# Fitting a minibinder to a basic surface of a BolA-like protein

This site on a BolA-like protein from Hypocreomycetidae poses a mixed chemical problem. Arginines and lysines, charged at the tip and greasy along the stem, lie beside aromatic rings, methionines and the polar backbone of a strand. A binder has to cover the nonpolar parts without stranding polar groups that would otherwise face water.

The target sequence: MSSTSATPLEDAIRAKLTAALSPITLEIYNDSHLHSHHKAMQGVTSKETHFRLVIISDSFAAKMQPARHRMIYALLRDEMAQEGGIHALQLRTLTPDEEKRQQKKKAAEAAAKEAAKETEKAESKTEPTEA

The starting 94-residue minibinder: SEEDEELMKEEMKKKLKKIIEFVEKLPLSPEQFKLLKMLLESMAQNLIEEDTDEEEFKERYSVDAFGIDFSEENKKELQKLMFQMFQIVKKYRQ

Folding the sequences together gives this model.
């Protein structure tokens, strides 16, 4: 064996979710360092125990949020059950349509902020070019 | 505001704890309890992160989607408690 991954659980999460869900987006955040002093973590030496996942996939279409999360928990059952494995998962699961709606909200908010800035600028200047 | 967001999160945490205490009393296998707890925790987080209206909540969050066979009485109570989590977010974000 020529090398061993420093992040074996993250690698397994990425491989399994990619294979099963073909996600457009897969963000994996390791938050284990925030929980090293928790009572349940006494004696635990693993650095990969708490994860946050953002998953955008067509596979979530027509599924309610609990059903989406059940899919993820089932796919990662072994990683959650193993010694030194995943202790906690936080999941955010979206379809591409849901992400598109979120992006439209952000764009509308940005446009509103820019319009307010333009109005402030016009108020501080005489309108020299308009009739 | 940042203060309103922190108060909302604290109230959600307290509510979630009470819901888990209710679920703990149900005749569930250890595996079913673990699954239900994880689903409720994820729901609380998603409600905080999403701007969900009431109609959307009722269509996307059904106890029937948990994959656990509840009595009719327990199903109604759990659905009510889930709606109360949604109401906490709306209270602080009008």

Every structure here, and every gain, loss or tie, is a computational estimate rather than a measurement. Each design is made from, and compared with, the parent sequence, meaning the best one so far. Residues belong to the binder unless marked as the target's.

## 1. N46G

N46G yields a binder predicted to grip the target less firmly than the parent sequence. N46, on helix 2, hydrogen-bonds to the backbone of target strand residue L91, whereas glycine makes no steady contact. The lost bond probably matters, though glycine may also loosen the helix. N46 stays.

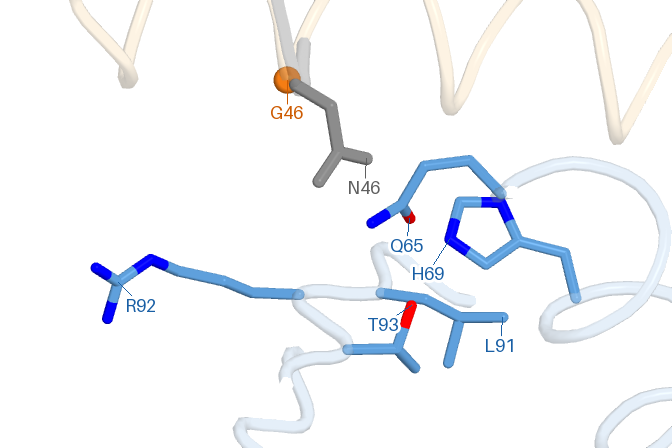
N46G near target L91 and R92, with the old side chain gray, the new one orange and target residues blue. The close-ups each come from a single predicted structure, whose polar contacts are dashed; some don't hold up in repeat predictions, and the text doesn't count them.

## 2. M43I

The thing to know about M43I is that it leaves the predicted interaction essentially alone. M43, also on helix 2, has no steady target contact, and isoleucine only grazes target P66. Hydrogen bonds appear from N46 to target H69 and from E50 to target Q102, without evident benefit. The edit is dropped.

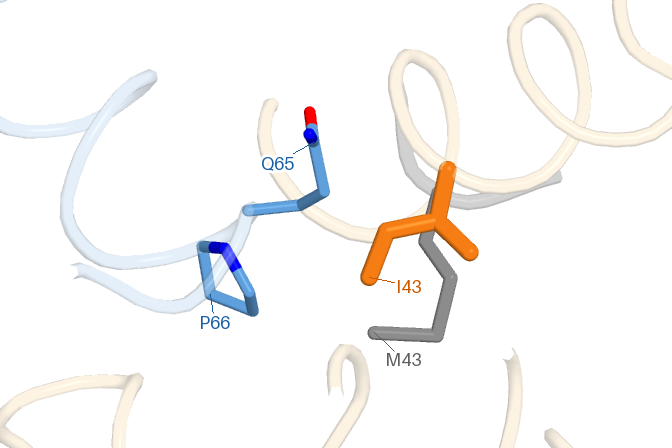
M43I beside target Q65 and P66.

## 3. M43T+N46Q

The outcome of M43T+N46Q is no real change in predicted binding. T43 just brushes target H69. Q46 gives up the bond to target L91, but lies against target Q65 and R92 and bonds to the backbone of target T93. Unlike glycine, the longer amide may supply a substitute anchor, although the paired edit clouds that reading. Neither is kept.

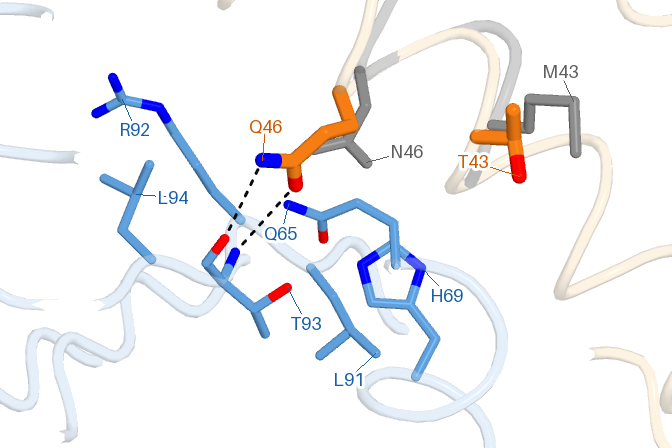
M43T+N46Q with target Q65, H69, L91, R92 and T93.

## 4. S62V

Here the edit is S62V, and predicted binding is greatly diminished. S62, in the loop after helix 3, rests against target M64. With valine the complex cannot be modelled reliably, so there are no new contacts to read. Perhaps the loop cannot accommodate a branched side chain, or needs the hydroxyl. Serine stays.

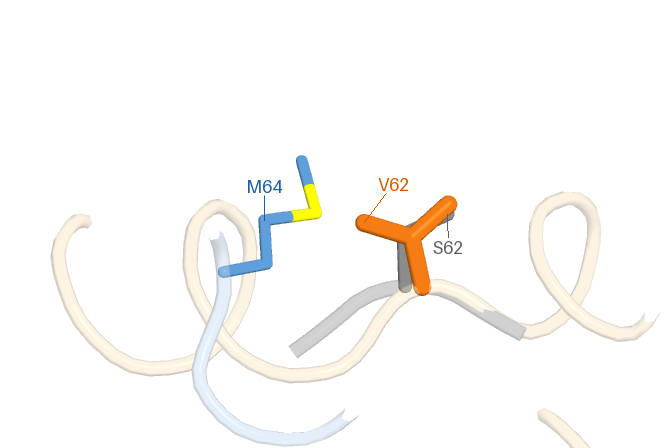
S62V, laid onto the parent sequence's pose, beside target M64.

## 5. A65I

With A65I, predicted binding goes down sharply. A65, in the same loop, nestles against target M64 and P66 and makes a backbone hydrogen bond with target R70. The isoleucine design has no trustworthy placement, so crowding of a snug contact is only a plausible guess. Alanine is retained.

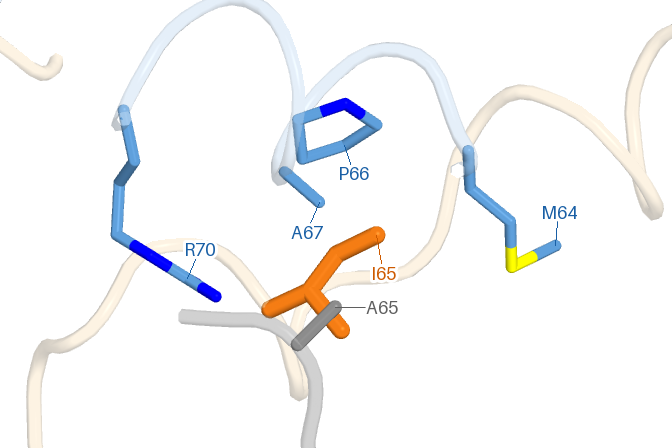
A65I among target M64, P66, A67 and R70.

## 6. D51V

When D51V is introduced into the parent sequence, predicted binding improves. D51, in the loop between helices 2 and 3, forms a salt bridge with target K105. Valine instead leans on target K105 and K106 and makes a backbone hydrogen bond with target Q102. Nearby, E49 gains a backbone hydrogen bond with target K106, and E50 meets target Q102.

An exposed salt bridge competes with water, so covering the lysine stems and seating the loop may be worth more. This design becomes the parent sequence.

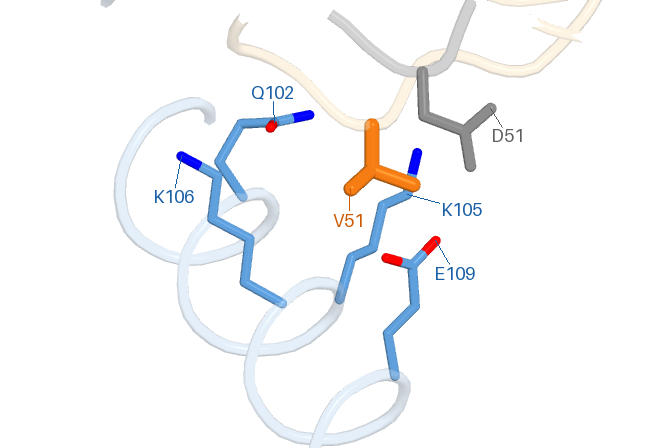
D51V with target Q102, K105, K106 and E109.

## 7. L39S+E56Q

L39S+E56Q yields a binder expected to grip the target more firmly than the parent sequence. On helix 2, L39 contacts target P66, H69 and Y73. Serine stays against target H69, now hydrogen-bonding to it, and adds a backbone hydrogen bond with target Y73. On helix 3, Q56 replaces a salt bridge to target K105 with a hydrogen bond.

M38, S42 and Q45 gain contacts with target A88, L91 and Q90 respectively, while L35 leaves target R70 and M38 leaves target M80. The smaller serine may let helix 2 settle toward the strand, but neither edit can be credited alone. Both carry forward.

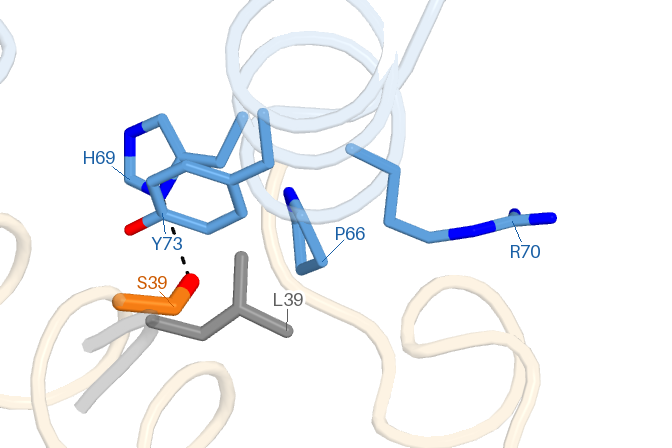
L39S with target P66, H69, R70 and Y73.

## 8. F66Y

F66Y leaves the modelled interaction about as strong as before. Either ring at this loop position sits against target P66. Tyrosine adds a backbone hydrogen bond with target R70, but the one between S39 and target Y73 disappears, so the changes may cancel. F66 remains.

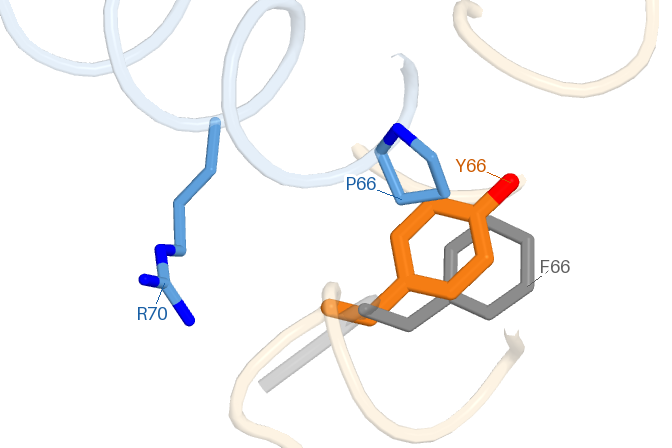
F66Y beside target P66 and R70.

## 9. E59G+F66L

The outcome of E59G+F66L is no appreciable shift in computed binding. Position 59, on helix 3, hardly reaches target M64 before or after. Leucine preserves the contact with target P66, suggesting that covering this proline does not require an aromatic ring. The parent sequence stands.

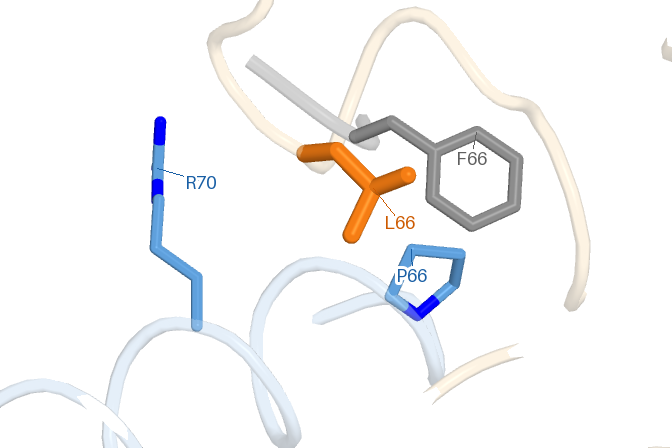
F66L beside target P66 and R70.

## 10. E59L

Here E59L is examined, and predicted binding is essentially unaffected. Leucine, like glutamate, only skims target M64. A hydrophobic side chain presumably earns little where there is so little surface to bury. It is not kept.

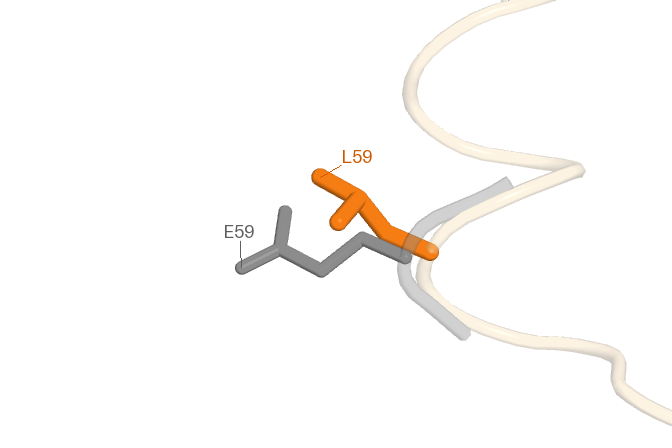
E59L, with no target residue close enough to be drawn.

## 11. L35Y+V51D

With L35Y+V51D, predicted binding stays put. L35, on helix 2, touches target Y73 and M80. Tyrosine spreads across target H69, R70 and Y73 and hydrogen-bonds to the backbone of target P66. The restored D51 loses valine's packing and sits near the like charge of target E109, its backbone hydrogen bond moving from target Q102 to K105.

Given design 6, tyrosine might be offsetting a cost at position 51, but this pair cannot establish that. Neither edit is adopted.

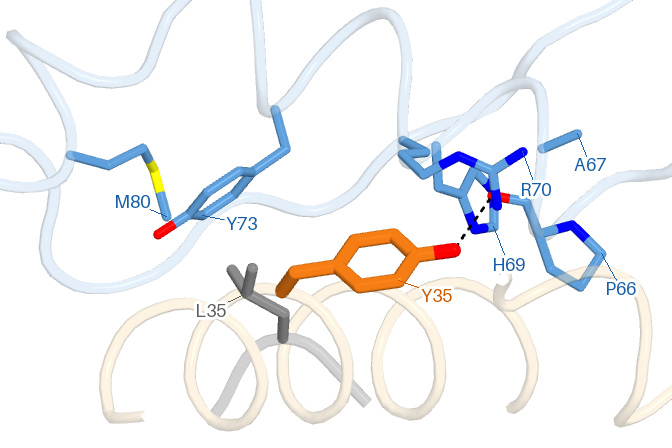
L35Y among target P66, H69, R70, Y73 and M80.

## 12. K34T+S42T

When K34T+S42T enters the parent sequence, modelled binding holds steady. K34 scarcely meets target I86 and H87, and T34 has no stable contact. T42 keeps serine's hydrogen bond to the backbone of target L91, adds one to that of target L89, and touches target H69. Meanwhile Q45 loses its packing against target Q90, as do N46 and E50 against target R92, possibly offsetting the gain. Both edits are set aside.

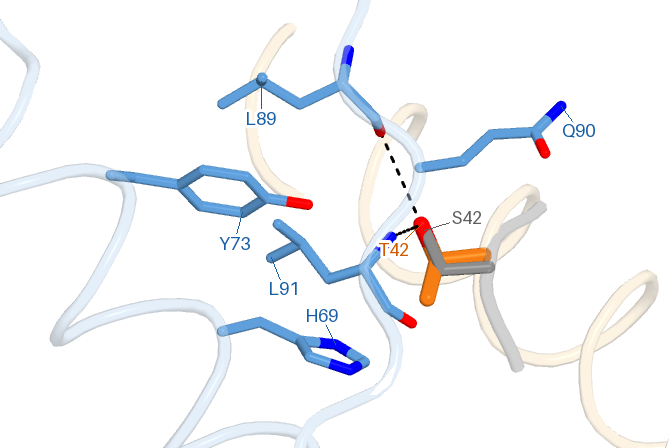
S42T with target H69, L89, Q90 and L91.

## 13. L35E

L35E yields a binder predicted to hold the target about as firmly as the parent sequence. Glutamate still lies against target Y73, and trades contact with target M80 for a salt bridge to target R77. The exchange appears to be even, and leucine stays.

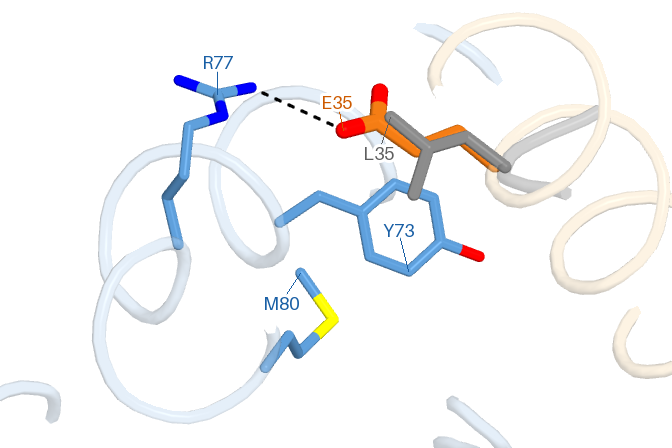
L35E with target Y73, R77 and M80.

## 14. L35Q

The thing to know about L35Q is that predicted binding barely moves. Glutamine keeps the contact with target Y73, while M38 takes over target M80. Every residue tried at position 35 reaches that tyrosine, which may explain the tolerance. The parent sequence is unchanged.

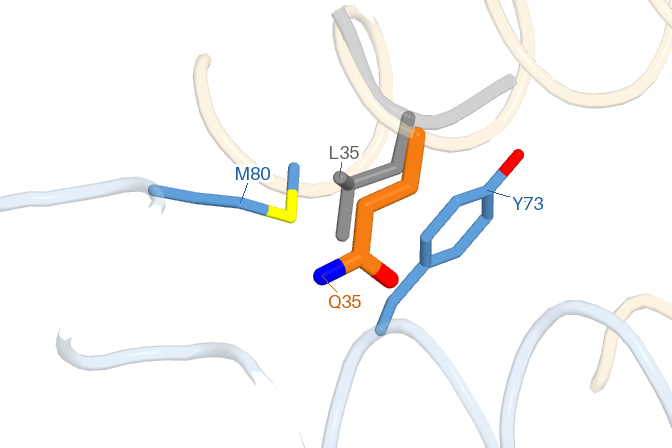
L35Q with target Y73 and M80.

## 15. E50D

The outcome of E50D is no real change in expected binding. The shorter acid keeps the loop's salt bridge to target R92 and its contact with target Q102. It loses packing against that arginine and adds a salt bridge to target K106, apparently a fair trade. E50 remains.

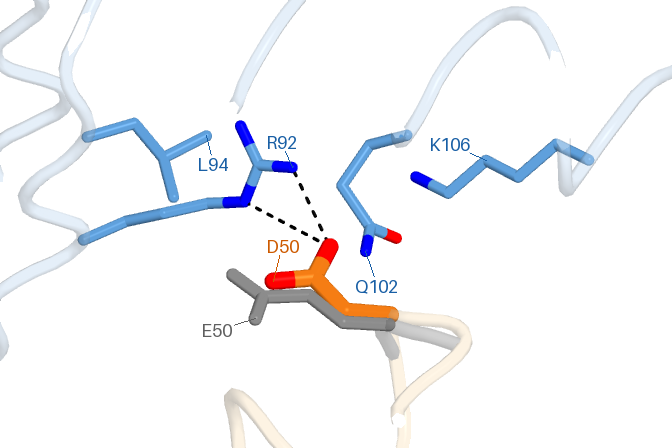
E50D among target R92, L94, Q102 and K106.

## 16. E59V+R60K

Here the edits are E59V+R60K, and computed binding is much the same. V59 remains at the fringe of target M64. K60 preserves the backbone-to-backbone hydrogen bond with target Q65, but loses arginine's packing and salt bridge with target E98, along with its closeness to the positive target R101. Lost attraction and relieved repulsion may balance. Neither edit carries forward.

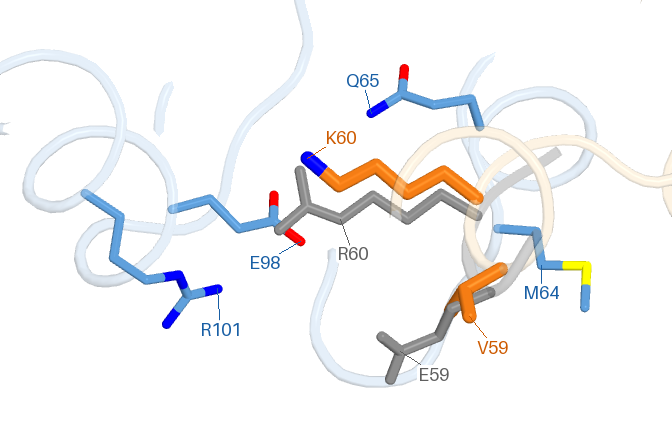
E59V+R60K with target M64, Q65, E98 and R101.

## 17. E50D+G67W

When E50D+G67W is introduced, predicted binding holds steady. D50 again pairs with target R92 and K106. Loop residue G67 only grazes target R70, whereas tryptophan covers target P66, R70 and Y73. Since E50D alone is neutral, tryptophan seems to add little, and the contacts do not explain why. The pair is not kept.

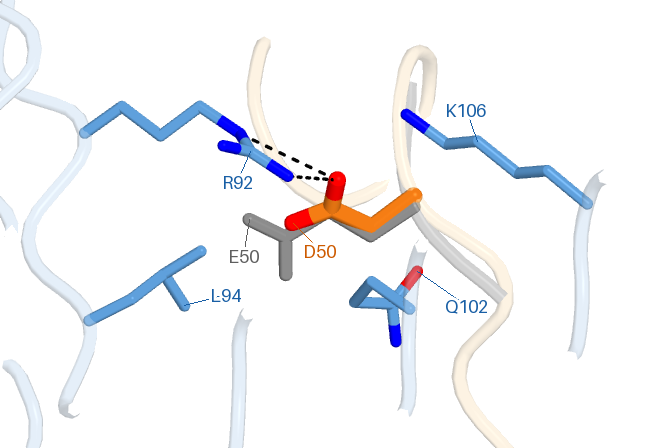
E50D with target R92, L94, Q102 and K106.

## What this target wants from a binder

The best overall is design 7, which carries L39S+D51V+E56Q. It is predicted to bind far better than the start, with a confidently modelled interface.

Its sequence: SEEDEELMKEEMKKKLKKIIEFVEKLPLSPEQFKLLKMSLESMAQNLIEEVTDEEQFKERYSVDAFGIDFSEENKKELQKLMFQMFQIVKKYRQ

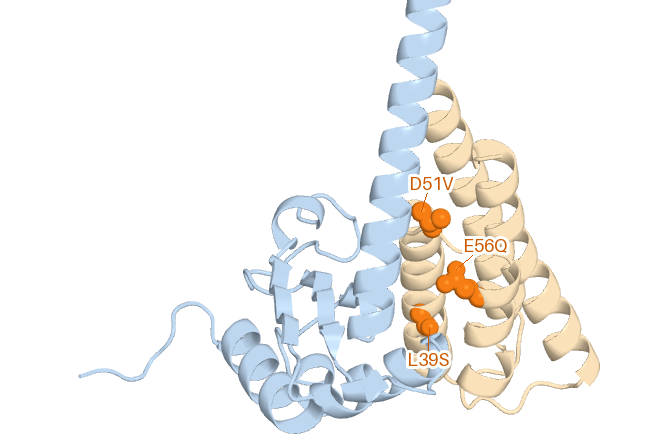
The whole final complex, with the target pale blue, the binder pale orange and the side chains of L39S+D51V+E56Q as orange spheres.

The predictions favor a helix that offers polar side chains to the target's strand, with S42 and N46 bonding to the backbone of target L91, while L35 and M38 cover target Y73. They favor valine at 51 against the stem of target K105, beside an acid at 50 that pairs with target R92. Serine at 39, facing target H69, and glutamine at 56, facing target K105, are supported only as a pair.

Around target M64 and P66, the models favor small residues at 62 and 65, and accept an aromatic residue or leucine at 66. The edits to avoid are valine at 62 and isoleucine at 65, which bring the largest predicted losses, and glycine at 46. Positions 35, 43 and 59 tolerate varied chemistry, and an extra salt bridge or larger ring does not by itself promise stronger predicted binding.